The target is a transcriptional repressor from Paenibacillus.

Target sequence: MAQSDLNQALQHIRSKNIPLTPQRYALLEYLYTRDSYTTVKDICDALNERYPHINATSVYSSLHVFKQLGLVRELAVNDTFLRYEAAICS

Starting minibinder sequence: NPSSLDEKDIAFEKMLKRLQKIAKKLAKKFRKDFEEAGGDEEAVQGKVFDFIKKEYPKELSLKQADIVYFFIIEALKQ

Co-folded model of the target and the binder:
């Protein structure tokens, strides 16, 4: 289920000829393997193990692109920090 | 070859750079609080976010305030 949804998202990106850097792939994979929405802080913390140069700027950039493609959903929870989750569900 | 971003993506990148500059300036106001908390960002979170909303109530959207907050924390960890 999660793997199938990720593969569907990857095919969507390929069909749009959008570059998928290793960092962007890791971000998408992280979101699509989670059970719940998350924050940019959690994303940065999770990805910094493999990509120590990942910063909030690059994460927000990638989330913006993924949201425009319909691959990621942005949520306002309790009027505090924005949350992000995988948008494709099968 | 090089990633080609559309006009909306380029505008978003420029906005991120502007917000980062704001955040670096504001981070100086919280450095003592952050150090006294032992670098615990959760301990300063409310104070920082409330300050952003109070000082920039019309200049920053809720999304932009969220981004500025995280950029402030990032700058404090330097």
């Amino acid at each position: 289920m999660a793997q199938s949804d990720l593969n569907q998202a990857l095919q969507h990106i390929r069909s749009k000829n959008i570059p998928l850097t290793p960092q962007r792939y890791a971000l998408l994979e992280y979101l699509y393997t989670r059970d719940s929405y998350t924050t940019v802080k959690d994303i940065c913390d999770a990805l910094n193990e493999r990509y120590p140069h990942i910063n909030a700027t690059s994460v927000y950039s990638s989330l913006h692109v993924f949201k425009q493609l319909g691959l990621v959903r942005e949520l306002a929870v309790n009027d505090t920090f924005l949350r992000y989750e995988a948008a494709i569900c099968s | 070859n090089p990633s080609s971003l559309d006009e909306k993506d380029i505008a978003f990148e420029k906005m991120l750079k502007r917000l980062q500059k704001i955040a670096k300036k504001l981070a100086k106001k919280f450095r003592k609080d952050f150090e006294e908390a032992g670098g615990d960002e959760e301990a300063v979170q409310g104070k920082v976010f409330d300050f952003i909303k109070k000082e920039y109530p019309k200049e920053l959207s809720l999304k932009q305030a969220d981004i500025v907050y995280f950029f402030i924390i990032e700058a404090l960890k330097q």

All structures and outcomes described here are computed predictions, untested by experiment.

The first step is I67F/E74G, in binder helix 3, where I67 rests against target Y60 and binder E74 hydrogen bonds to the backbone of target A56. Introduced into the starting design, the pair produces a predicted loss in binding and is dropped. The complex cannot be modelled reliably. Crowding at 67, the missing hydrogen bond and glycine's poor helix propensity are all possible causes.

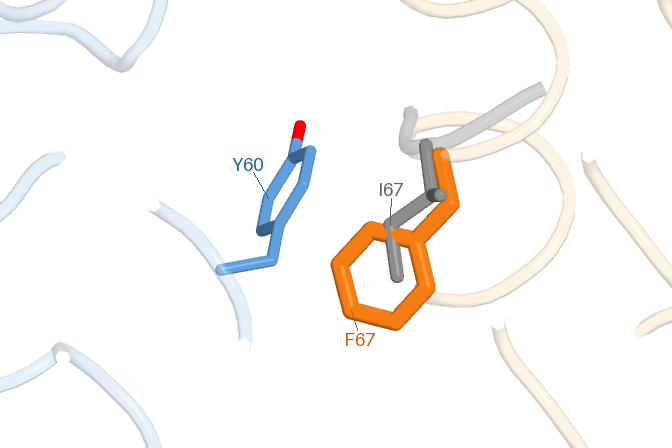
I67F beside target Y60, with the old side chain in gray, the new one in orange and the target in blue. In every panel, a dashed line is a polar contact in that particular model; only those that persist from model to model count as bonds in the text.

F12L/D66N changes F12 in helix 1, which lies against target Y60, S61 and H64, and D66 in helix 3, which hydrogen bonds to target Y60 and contacts F81 and L82. Predicted binding after these mutations is weaker, so the starting design stays. No dependable binding mode emerges. Losing the aromatic ring may matter, but this step does not separate the two changes.

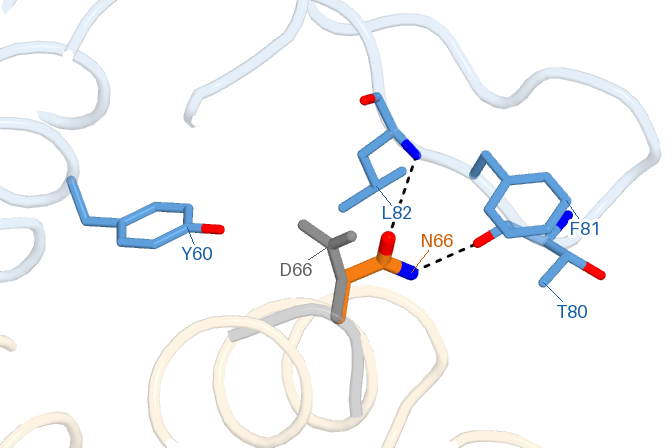
D66N with target Y60, T80, F81 and L82.

In helix 2, F49A/K53A shortens F49, which contacts target F81, and K53, which only grazes target D79. The pair amounts to a loss for computed binding and is discarded. The binder's placement becomes uncertain. Removal of F49 is the likelier cause, since alanine cannot replace an aromatic contact, although either residue may also support the binder's fold.

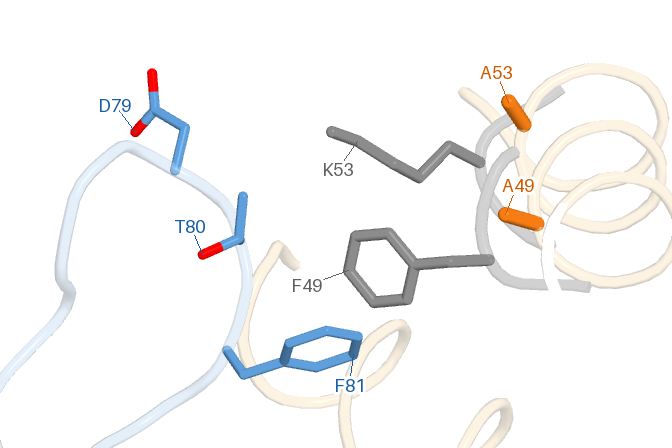
F49A/K53A with target D79, T80 and F81.

F71L replaces a helix 3 ring that sits against target A56 and T57. The variant has higher predicted affinity and becomes the best design so far. L71 keeps the T57 contact, while binder E74 now packs against target A56 and binder K77 approaches the like-charged target K41. The smaller side chain may let the helix settle better against this surface, outweighing any repulsion.

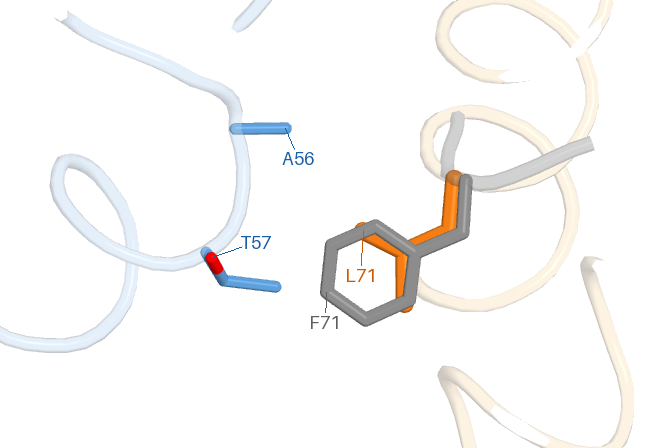
F71L with target A56 and T57.

P2L alters a loop residue near the binder's N terminus that has no consistent target contact. It leaves predicted binding essentially unchanged and is not kept. L2 merely brushes target K16 and I18, probably too lightly to matter.

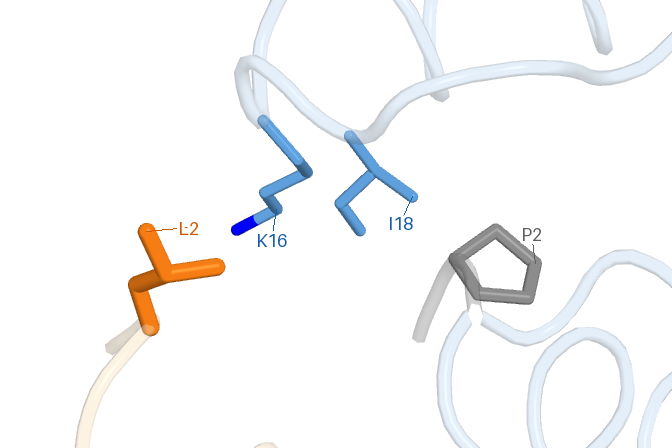
P2L with target K16 and I18, the old binder superimposed on the new pose.

S3A/F49Y changes loop residue S3, which makes no lasting target contact, and F49, which now only grazes target T80. Introduced into the best design so far, the pair produces no net change in modelled binding and is set aside. A3 remains unengaged, Y49 packs against target T80, and binder D9 gains packing against target H64. Position 49 appears to accept either aromatic ring.

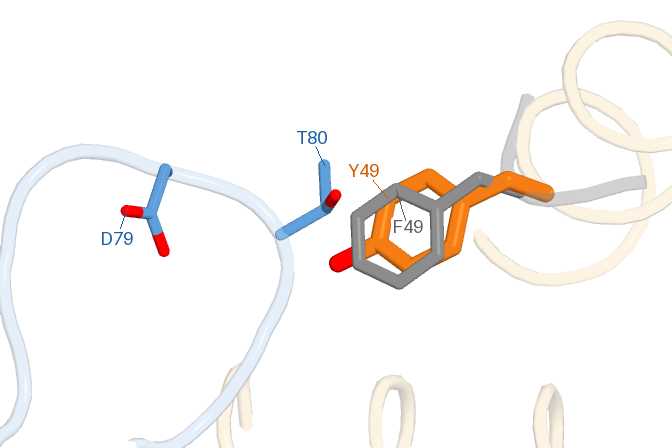
F49Y with target D79 and T80.

F12I replaces the helix 1 ring lying against target Y60 and H64. Predicted binding after this mutation is far weaker, and F12 is retained. The binder no longer has a well-defined position on the target. A β-branched aliphatic side chain probably cannot reproduce the broad, flat contact that phenylalanine offers these two rings.

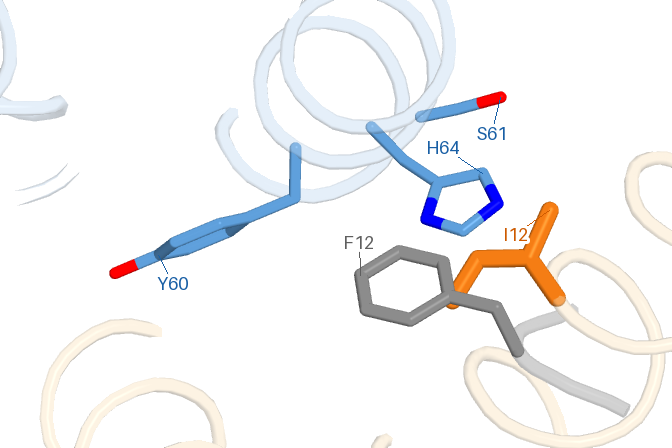
F12I with target Y60, S61 and H64.

D66R reverses the charge of a residue that contacts target F81 and L82 and hydrogen bonds to the L82 backbone. The mutation is about neutral for computed binding and is not adopted. R66 bonds to the backbone of target V77 and D79 and lies against T80 and L82. Binder Q20 and Y69 gain contacts with target T57 and T80, respectively, while binder Q45 loses target F81. These exchanges seem to cancel.

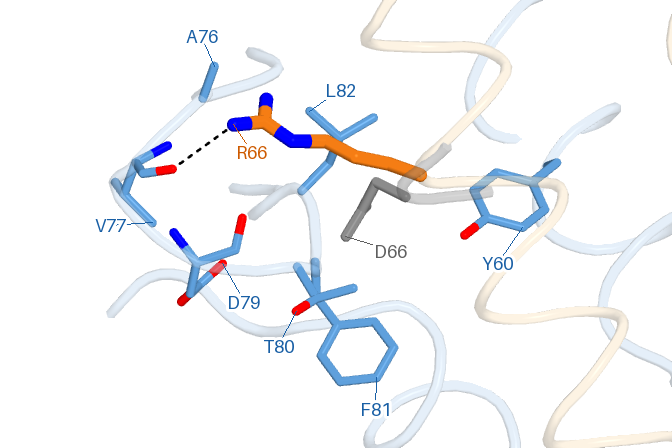
D66R with target V77, D79, T80, F81 and L82.

F70W enlarges a helix 3 residue seated among target V40, K41, Y60 and F81. The variant's predicted affinity is similar to that of the best design so far, which keeps F70. W70 holds target K41 and F81 but gives up V40 and Y60, and binder L71 loses its packing against target T57. The larger ring may compensate through broader contact with its remaining partners.

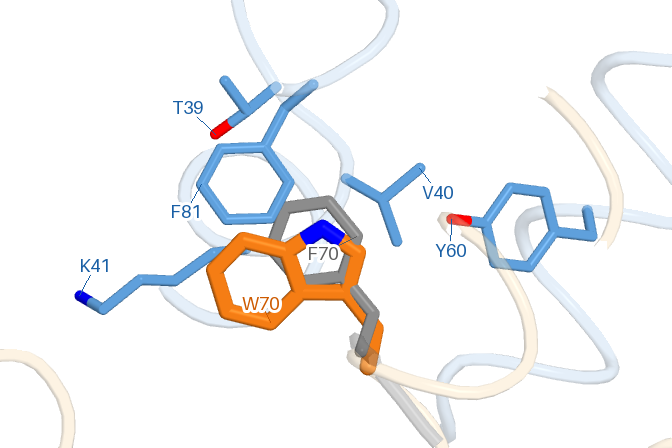
F70W with target V40, K41, Y60 and F81.

D66I/F70L changes both positions together: D66, bonded to the backbone of target L82, and F70, which contacts target V40, K41, Y60 and F81. The pair greatly weakens predicted binding and is rejected. No reliable complex is obtained. Isoleucine's side chain cannot hydrogen bond and leucine offers less surface than phenylalanine, so either or both could be responsible.

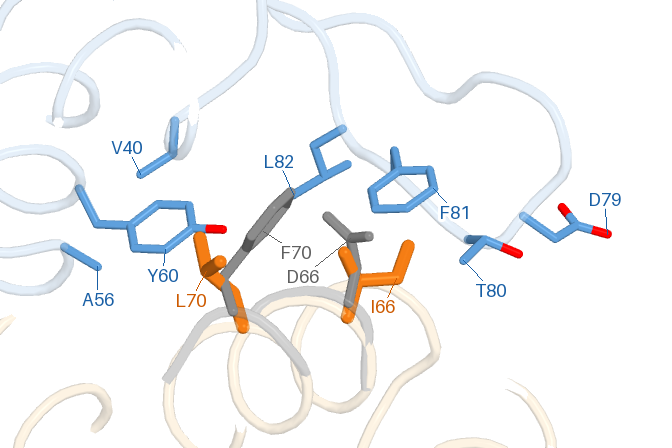
D66I/F70L with target V40, Y60, F81 and L82.

F12T/K63Y replaces F12, which meets target Y60 and H64, and K63 in helix 3, which contacts target L82 and forms a salt bridge with target E74 near the like-charged K67. Introduced into the best design so far, the pair produces a loss in modelled binding and is dropped. The binder shifts, with Y63 taking over target Y60 and H64 and T12 only skimming target S61. Binder L62 and D66 gain contacts, but binder E13 loses its hydrogen bond to target S61 and binder L16 leaves target Y60 and S61. Loosening of helix 1 plausibly explains the loss.

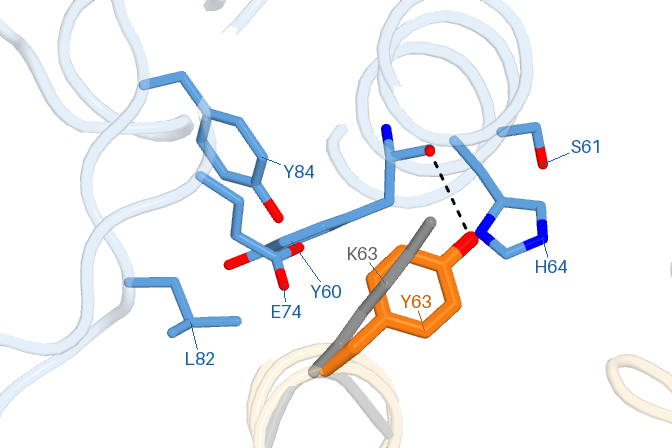
K63Y with target Y60, H64, E74 and L82, the old binder superimposed on the new pose.

K63L/D66N removes two charges: that of K63, near target E74 and K67, and that of D66, beside target F81 and L82. Predicted binding after these mutations is far stronger, and both are carried forward with F71L. L63 packs against target Y60 and L82, N66 hydrogen bonds to the backbone of target T80 and L82, and binder L62 also reaches L82. Binder L16 loses its contacts with target Y60 and S61, and binder K77 is no longer close to target K41. Nonpolar packing and relief of lysine repulsion may outweigh the lost salt bridge, while an amide can both donate and accept hydrogen bonds. Neither mutation can be credited alone, and D66N was earlier part of a losing pair.

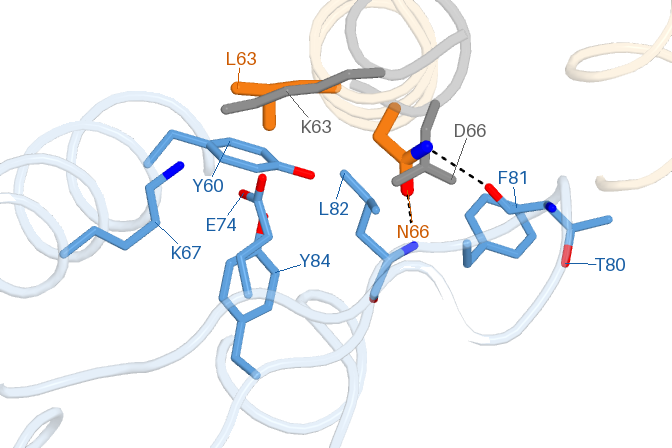
K63L/D66N with target Y60, K67, E74, T80, F81 and L82.

L62R places a charge at a helix 3 position that contacts target L82. It makes little difference to computed binding, and L62 stays. R62 lies along target A76, D79 and L82 and hydrogen bonds to the N78 backbone. The cost of ordering and desolvating arginine may offset these additions.

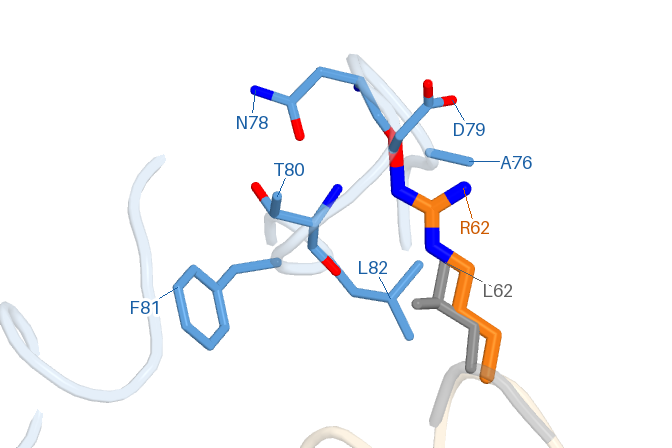
L62R with target A76, N78, D79 and L82.

L62R/E74D repeats that change beside target L82 and shortens binder E74, which contacts target N55 and A56 and bonds to the A56 backbone. This variant has lower predicted affinity and is not kept. R62 now also bonds to the backbone of target T80, while binder N66 loses its bond there. D74 keeps its hydrogen bond but loses the packing. Competition for T80 or looser contact at 74 could account for the loss in this combination.

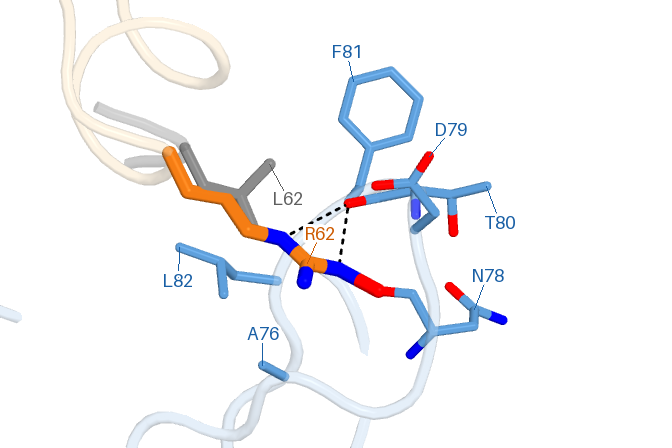
L62R with target A76, N78, D79, T80 and L82.

L71V/E74D shortens L71, now only lightly touching target A56 and T57, together with binder E74, beside target N55 and A56. The pair strengthens predicted binding and joins the best design so far. V71 stays in light contact, D74 keeps both the packing and the bond to the A56 backbone, and binder L16 regains target S61. A smaller residue at 71 may help aspartate fit, but the nearly unchanged contacts do not clearly explain the gain.

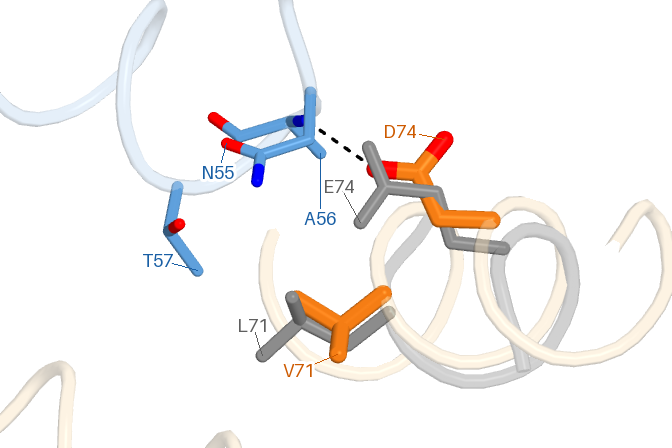
L71V/E74D with target N55, A56 and T57.

K8A/I67F changes K8 in helix 1, which grazes target H64 and Q68, and I67, which rests on target Y60. Introduced into the best design so far, the pair produces a large predicted loss in binding and is rejected. A8 still brushes H64, F67 spreads over target A56, T57 and Y60, and binder L16 reaches Y60. However, binder F12, E41 and N66 lose their packing against target Y60, K41 and L82, respectively. The ring at 67 may wedge the interface apart, although I67F is never tested alone.

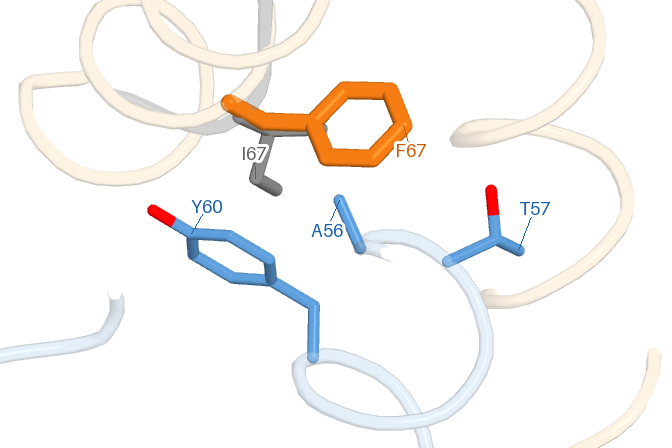
I67F with target A56, T57 and Y60.

The best design overall carries K63L/D66N/F71V/E74D relative to the start. It is predicted to bind far more strongly, with a confidently modelled interface.

Final sequence: NPSSLDEKDIAFEKMLKRLQKIAKKLAKKFRKDFEEAGGDEEAVQGKVFDFIKKEYPKELSLLQANIVYFVIIDALKQ

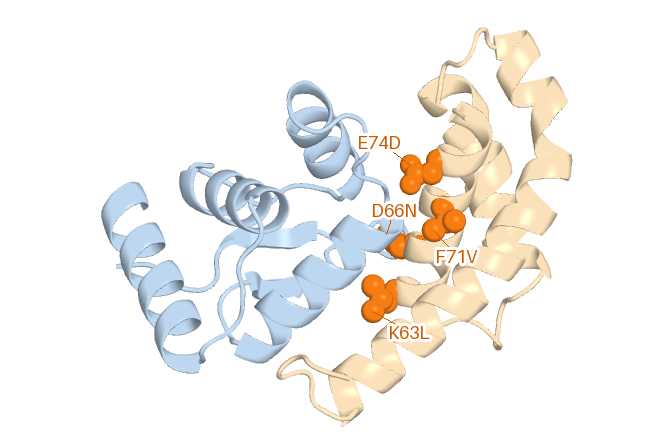
The final complex, with the target in pale blue, the binder in pale orange and side chains that differ from the start as orange spheres.

For this target, the predictions favor a binder that covers target Y60, F81 and L82 with nonpolar side chains and hydrogen bonds to the nearby backbone. Binder helix 3 carries most of the interface: leucines at 62 and 63, isoleucine at 67, an aromatic ring at 70, asparagine at 66 for the backbone of target T80 and L82, and aspartate at 74 for that of target A56, paired with a small aliphatic residue at 71. Helix 1 is best served by phenylalanine at 12, with binder D9 and E13 bonding to target H64 and S61, and helix 2 by an aromatic residue at 49. The predictions disfavor replacing binder F12 and, on the evidence of paired mutations only, a bulky ring at 67, glycine at 74, alanines at 49 and 53, aliphatic residues at both 66 and 70, and L62R combined with E74D. Extra contacts from arginine at 62 or 66 alone bring no predicted benefit.